# Design review: a nanobody against the DUF6197 family protein from *Streptomyces*

The target is a DUF6197 family protein from *Streptomyces*, and the sequence shown may be one domain of it.

Target sequence: MSETADILRYAARIISERGLHTGPHFAHADGSLDICAAIYLAAYGKQPAEFETDEDYSTTLIELSYEARQAIKALSASLPTEPPTVESAPGYEEPSHLEHVSRWASTGQFPDEQPPTAAEVTDHLVRTADALDSPPQSLAA

Starting nanobody (VHH) sequence: QVQLVESGGGLVQPGRSLRLSCAASGYSISGKSAAWYRQAPGKQRELVASIFTNGQTLYADSVKGRFTISRDNGKNTVYLQMNSLKPEDTAVYYCNVGRRSYWGQGTQVTVSS

Computed backbone of the complex, before any changes:
């Protein structure tokens, strides 16, 4: 069983219990969490106060956190759209998996699409976790 | 025009220190976050250190306790103090201000016997 898969399933449970936050920052005073904040909490058992107040700090913290980063990348890879790119050095661009996932959870994948519900987000998290645990064994036939 | 000019790189022996500077012109770094990234040959680029508007800092695990990011808003400059340098710190170091909005040209750091 993949640690990344476990993190994604726990993040789905967290969102089911606390609600999905899709507005500014990574957490709301009503207890709801952005999807990346839920993944961070699932991975480390911590919810920094900055998730409510400092988007720049929180984004950097999540991006520097290995286990959360791996889970976010796996979720980003499961989406049918491509992650947006950011310039990480002069003339060098890299995908932003965090922005990909957060944008999907807050606005959907396509311009005219309604945003996903919290239930649709949690279902997708679980399906991504199931795929991580299954594909080498399910392809053996 | 916004310019970020990096300096302070060079060739040093393991265990030595370097201090990188990133001088901004054309806009103020006050009210903006700043960061240092690095890219070694054949490796992916990585964030090394960030400093935020409230003075908080974050570091990659590989440099914690050895590197210190700081800023001097009066001189419009961001610094990276690099102590106890190791060969694996060899890379081009890039300054970034405003969450990837503005970048410097890079300065080479080489740590070798």
């Amino acid at each position: 069983m993949s640690e990344t898969a476990d993190i994604l399933r726990y993040a789905a449970r967290i969102i089911s219990e606390r609600g999905l936050h899709t507005g500014p920052h990574f957490a709301h005073a009503d207890g709801s969490l952005d999807i990346c904040a839920a993944i961070y909490l699932a991975a480390y058992g911590k919810q920094p106060a900055e998730f409510e107040t400092d988007e720049d700090y929180s984004t950097t913290l999540i991006e520097l956190s290995y286990e959360a980063r791996q889970a976010i990348k796996a979720l980003s890879a499961s989406l049918p759209t491509e992650p947006p790119t950011v310039e990480s050095a002069p003339g060098y661009e890299e995908p932003s998996h965090l922005e990909h996932v957060s944008r999907w959870a807050s606005t959907g994948q396509f311009p005219d699409e309604q945003p996903p519900t919290a239930a649709e987000v949690t279902d997708h998290l679980v399906r991504t976790a199931d795929a991580l645990d299954s594909p080498p064994q399910s392809l053996a036939a | 025009q916004v310019q970020l000019v990096e300096s302070g790189g060079g060739l040093v022996q393991p265990g030595r220190s370097l201090r990188l500077s990133c001088a901004a012109s054309g806009y103020s770094i006050s009210g903006k976050s700043a960061a240092w990234y690095r890219q070694a040959p054949g490796k992916q680029r990585e964030l090394v250190a960030s400093i935020f508007t409230n003075g908080q800092t974050l570091y990659a695990d590989s440099v914690k306790g050895r590197f210190t990011i700081s800023r001097d808003n009066g001189k419009n400059t961001v610094y990276l103090q690099m102590n106890s340098l190791k060969p694996e710190d060899t890379a081009v170091y890039y300054c970034n201000v405003g969450r990837r909005s503005y970048w410097g040209q890079g300065t080479q750091v080489t740590v070798s016997s």

Every structure, gain, loss and null result described here was computed, and none was measured. Residues are numbered sequentially along each chain shown, not by an antibody numbering scheme.

## 1. Q56E

The first substitution was Q56E, in CDR2 of the binder. It is predicted to make the nanobody bind the target worse, so the starting design stayed the template. Q56 hydrogen-bonded to the target's E50 and rested against its Y57. With glutamate there, the model gave no placement reliable enough to read contacts from. The likely reason is charge: glutamine is neutral and can sit beside the acidic E50, whereas glutamate brings a second negative charge up to it.

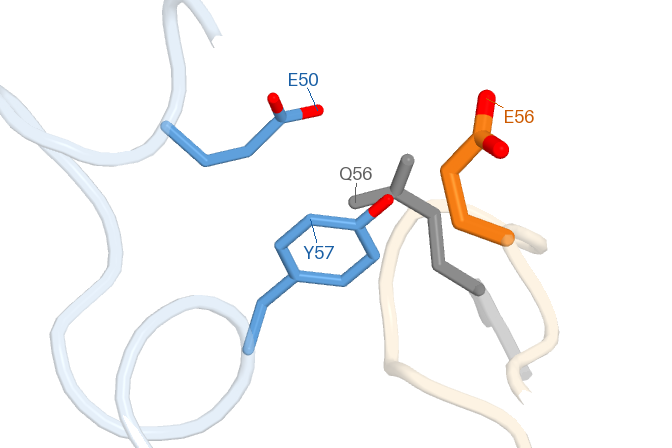
Close-up of Q56E, with the old side chain in gray, the new one in orange and target residues E50 and Y57 in blue. In every panel, a dashed line is a polar contact in that particular model; the description keeps to bonds found in a majority of the models.

## 2. S50T

This step made the substitution S50T, also in CDR2. The affinity of the S50T variant, set against the template, is predicted to come out ahead, and T50 was carried forward. The residue itself explains little, since both serine and threonine only grazed the target's T60. The larger change was a shift of the whole modelled pose. Binder residue Y37 now packed against the target's A89, Q44 met E94, and the backbone of D61 hydrogen-bonded to the backbone of L64. In exchange, S33 lost its hydrogen bond to D56, and R45 lost its hydrogen bond to the backbone of S88 along with its packing there. The gain may come from this rearrangement, though the contacts cannot show which part mattered.

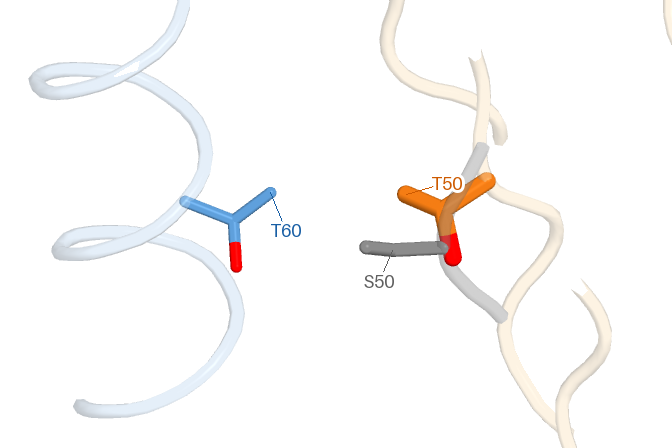
Close-up of S50T beside target residue T60.

## 3. R99N

Next came R99N, in CDR3. Applied to this binder, it is predicted to be strongly detrimental to binding the target, and R99 was kept. That arginine formed a salt bridge with the target's D56. Asparagine has no charge and a shorter side chain, so it cannot replace that pairing, which probably accounts for at least part of the loss. The modelled position of N99 was too uncertain to say what it touched instead.

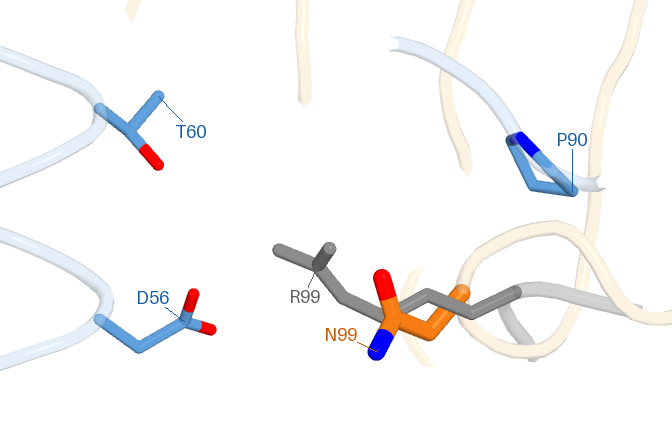
Close-up of R99N, laid onto the earlier design's pose, with target residues D56, T60 and P90.

## 4. R99N + R100I + S101Y

This step changed three neighboring CDR3 residues at once: R99N + R100I + S101Y. Together they are predicted to make the nanobody bind the target better, and all three entered the template. The salt bridge from R99 to D56 disappeared, and N99 only brushed P90. Position 100 had slight contact with P90 both before and after. The clearest gain was at position 101, where serine had lightly touched P90 and G91. Y101 packed against E87, P90 and G91 and hydrogen-bonded to E87. A large aromatic side chain that can also hydrogen-bond plausibly suits this mixed surface. R99N alone had scored far worse on the previous template, so its new neighbors seem to have more than offset its cost, but no variant separates R100I from S101Y.

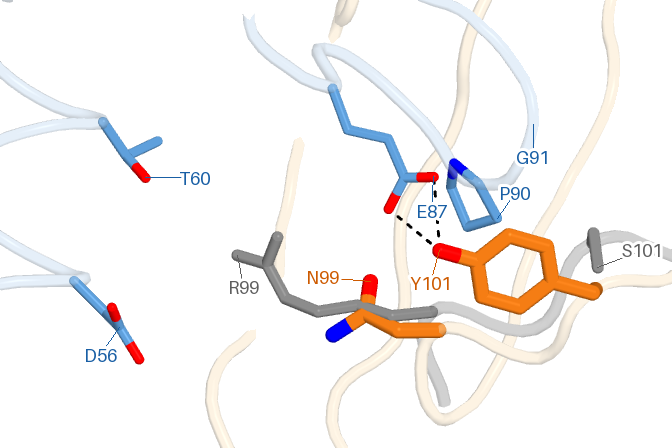
Close-up of R99N and S101Y, with target residues D56, T60, E87, P90 and G91.

## 5. Y59V

The substitution here was Y59V, near the end of CDR2. The affinity of the Y59V variant, set against the template, is predicted to come out ahead, and V59 was carried forward. Tyrosine and valine both had only marginal contact with the target's L64, so the direct contacts do not account for the gain. The one new interaction appeared nearby, where binder residue D61 hydrogen-bonded to the target's Y44. Perhaps the smaller side chain at 59 made that easier, but this is only an inference.

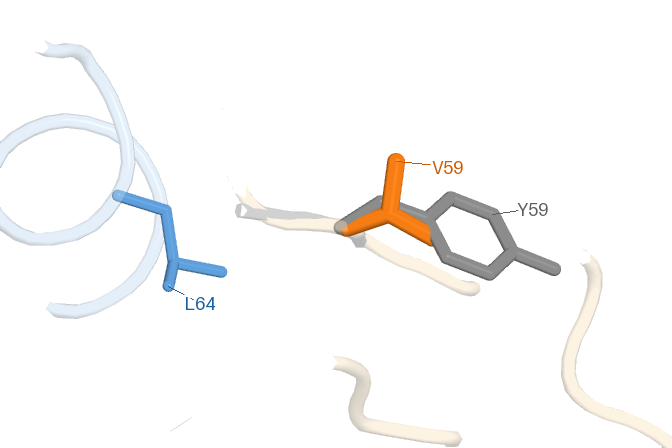
Close-up of Y59V beside target residue L64.

## 6. L58E

L58E replaced a CDR2 leucine with glutamate. Applied to this binder, it is predicted to be strongly detrimental to binding the target, and L58 stayed. The leucine packed against Y57, T60 and L61 on a target helix. No dependable pose emerged for E58, so its new contacts are unknown. A charged side chain is a poor substitute for a greasy one on a patch that includes a leucine and an aromatic ring, which probably explains much of the drop.

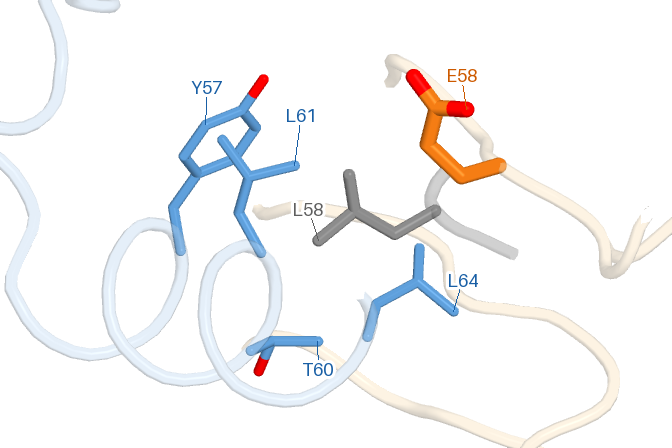
Close-up of L58E, with target residues Y57, T60, L61 and L64.

## 7. N99Y

This step put a tyrosine at CDR3 position 99, as N99Y. It is predicted to make the nanobody bind the target much worse, and the template did not change. N99 had made only slight contact with the target's P90, so little direct contact was at stake. The model could not place Y99 with confidence. Crowding by the larger ring is possible, but an arginine, also large, had been accommodated here in an earlier template. Size alone is therefore not a sufficient explanation, and the contacts offer no better one.

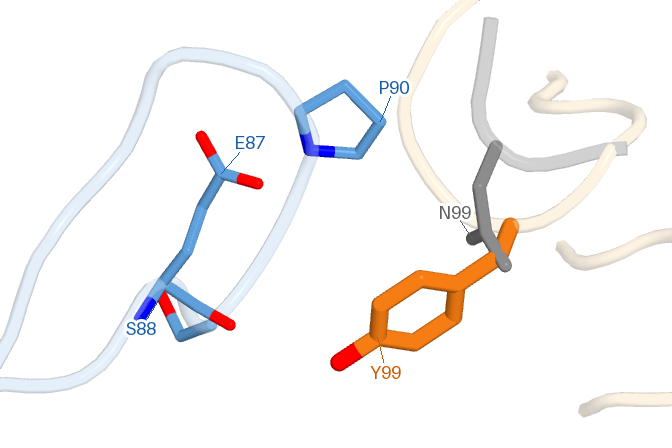
Close-up of N99Y, laid onto the earlier design's pose, with target residues E87, S88 and P90.

## 8. N96L

N96L swapped a polar CDR3 residue for a hydrophobic one. The affinity of the N96L variant, set against the template, is predicted to fall far behind, so N96 was retained. Locally the change looked favorable: N96 had barely met the target's P90, while L96 packed against it. Elsewhere, however, binder residue R45 lost its hydrogen bond to the target's Y92. That lost polar contact may have outweighed the added greasy one, although it hardly seems enough to explain so large a drop.

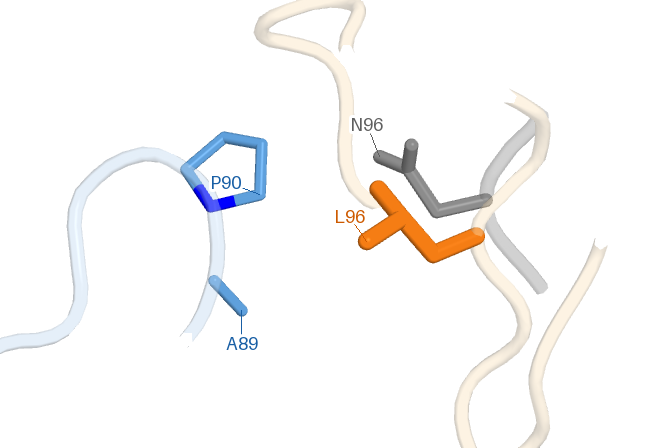
Close-up of N96L, with target residues A89 and P90.

## 9. Q56D + N99V + Y101S

Three substitutions were combined here: Q56D + N99V + Y101S. Applied to this binder, the set is predicted to be strongly detrimental to binding the target, and none of it was kept. In the template, Q56 hydrogen-bonded to E50 and packed on Y57, N99 lightly touched P90, and Y101 packed on E87, P90 and G91 while hydrogen-bonding to E87. None of the three replacements could be placed reliably. Q56D puts a negative charge near E50, as Q56E did, and Y101S removes an aromatic ring. Either could have hurt, but the combination does not show how the loss divides.

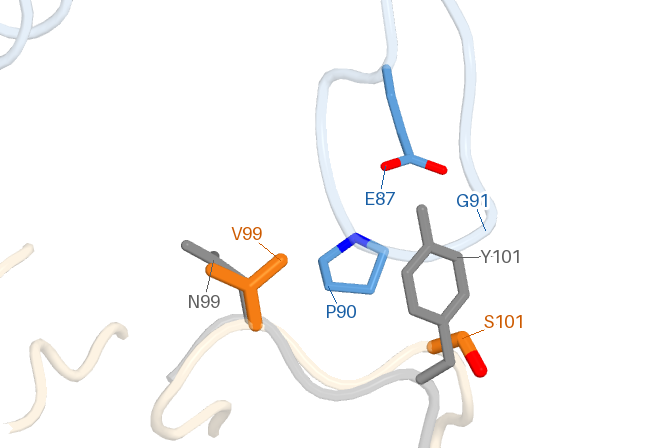
Close-up of N99V and Y101S, laid onto the earlier design's pose, with target residues E87, P90 and G91.

## 10. L58M

L58M returned to the CDR2 leucine with a milder exchange, one hydrophobic side chain for another. It is predicted to make the nanobody bind the target much worse, and L58 remained. The contacts do not explain this. M58 still packed against the target's Y57, T60 and L61, and it reached L64 as well. Here, keeping the hydrophobic character and even adding a neighbor did not preserve the predicted affinity.

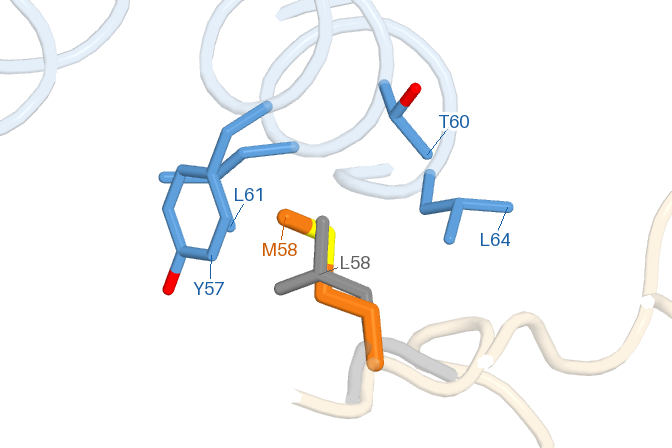
Close-up of L58M, with target residues Y57, T60, L61 and L64.

## 11. L58F

The same position then received an aromatic residue, as L58F. The affinity of the L58F variant, set against the template, is predicted to fall far behind, and L58 was kept again. Leucine's packing on Y57, T60 and L61 could not be compared with phenylalanine's, because the model found no pose it could support. The ring is bulkier than leucine and may not fit the space against the helix.

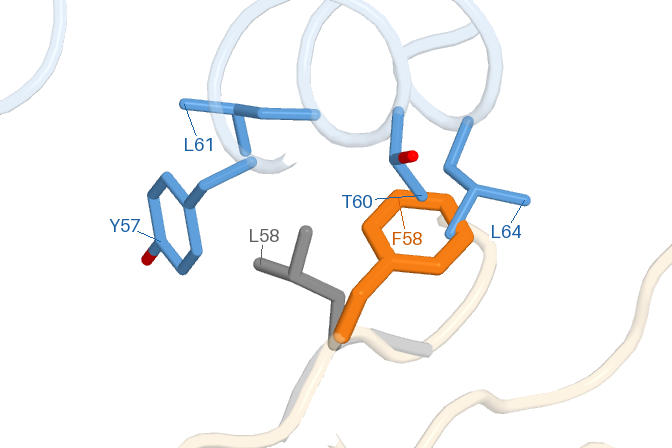
Close-up of L58F, laid onto the earlier design's pose, with target residues Y57, T60, L61 and L64.

## 12. F52M + V59A + I100L

This step combined F52M + V59A in CDR2 with I100L in CDR3. Applied to this binder, the trio is predicted to be strongly detrimental to binding the target, and the template stood. Contacts at all three positions looked the same as before. M52 packed on the target's Y57 and T60 as F52 had, A59 stayed at the edge of L64, and L100 grazed P90. The listed contacts therefore do not explain the drop. Losing the aromatic ring at 52 is one possible contributor, but it was not isolated here.

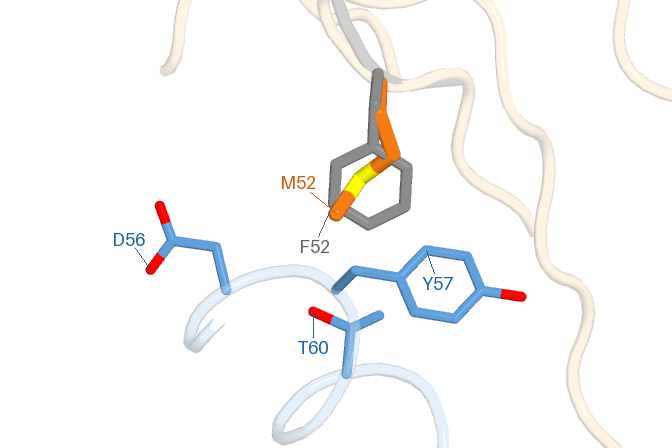
Close-up of F52M, with target residues D56, Y57 and T60.

## 13. T50A

T50A changed the CDR2 threonine introduced earlier. It is predicted to make the nanobody bind the target much worse, so T50 was retained. Both threonine and alanine had only faint contact with the target's T60, so the direct contacts again say little. Alanine is smaller and lacks the hydroxyl group that serine and threonine share, and losing that polar group may matter even where it hardly meets the target.

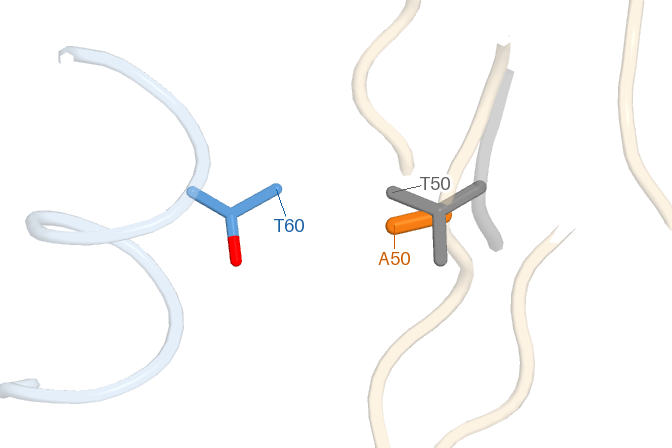
Close-up of T50A beside target residue T60.

## 14. L58P + V59L + N96R

The substitutions here were L58P + V59L in CDR2 and N96R in CDR3. The affinity of this triple variant, set against the template, is predicted to fall far behind, and nothing was carried forward. L58 had packed on the target's Y57, T60 and L61, while V59 and N96 had only marginal contacts, with L64 and P90 respectively. None of the new side chains had a trustworthy position. Losing L58 is a plausible contributor, given how other replacements there fared, but the three effects cannot be separated.

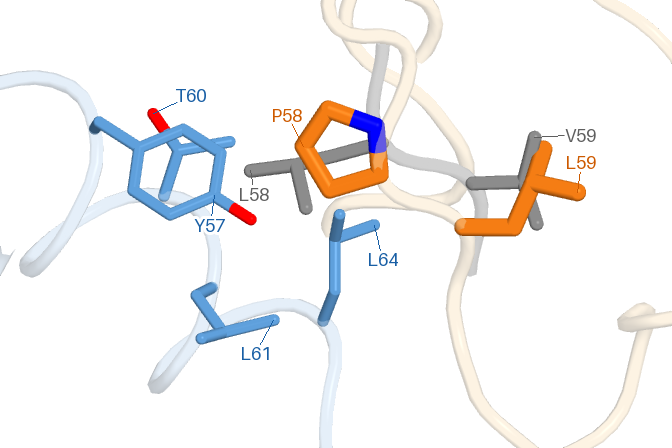
Close-up of L58P and V59L, with target residues Y57, T60, L61 and L64.

## 15. F52A

F52A cut a CDR2 phenylalanine back to alanine. Applied to this binder, it is predicted to be strongly detrimental to binding the target, and F52 stayed. The phenylalanine packed against the target's Y57 and T60. Alanine is too small to cover the same surface, which probably explains the loss, although its own pose was too uncertain to inspect.

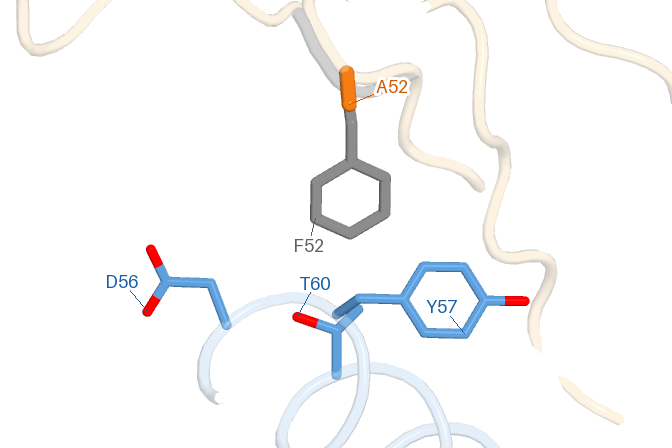
Close-up of F52A, laid onto the earlier design's pose, with target residues D56, Y57 and T60.

## The resulting design

The best design overall was the template set at step 5. It carries S50T + Y59V + R99N + R100I + S101Y and is predicted to bind far better than the starting nanobody.

Final nanobody sequence: QVQLVESGGGLVQPGRSLRLSCAASGYSISGKSAAWYRQAPGKQRELVATIFTNGQTLVADSVKGRFTISRDNGKNTVYLQMNSLKPEDTAVYYCNVGNIYYWGQGTQVTVSS

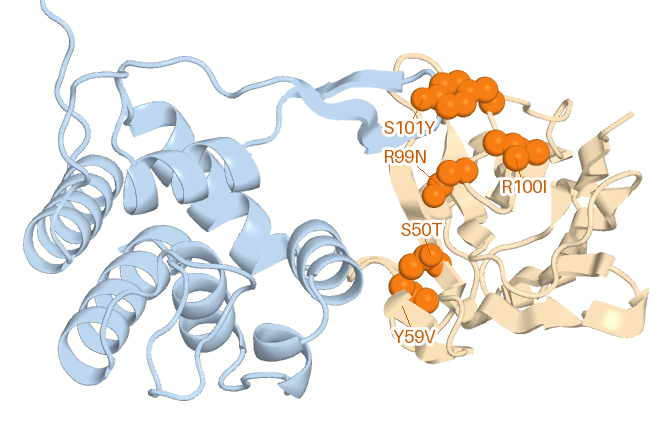
The whole final complex, with the target in pale blue, the binder in pale orange and the side chains that differ from the start as orange spheres.

## What this target wants from a binder

The predictions favor a hydrophobic CDR2 surface against the target helix that carries Y57, T60 and L61. Position 58 should be leucine: glutamate, methionine and phenylalanine each did far worse alone, so being hydrophobic is not enough. Position 52 favors phenylalanine. Alanine failed there alone, while methionine was tried only in a losing combination.

Beside that patch, position 56 wants a neutral side chain that can hydrogen-bond to E50. Glutamate was worse, and aspartate appeared only in a failed trio, so acids are best avoided. Threonine is favored at 50 and valine at 59, although their direct contacts do not show why.

In CDR3, Y101 covers E87, P90 and G91, and an aromatic residue that can hydrogen-bond looks suitable there. Its benefit was never separated from that of I100. Asparagine at 99 depends on its surroundings: it did badly alone but was part of a winning set, after which tyrosine in its place did far worse. N96 is also best left alone, since leucine was costly despite better packing.

Framework residues Y37, R45, L47, D61 and W103 also contribute modelled contacts, including hydrogen bonds from D61 to Y44 and from R45 to Y92. None of them was varied, so keeping them is a cautious choice rather than a tested one.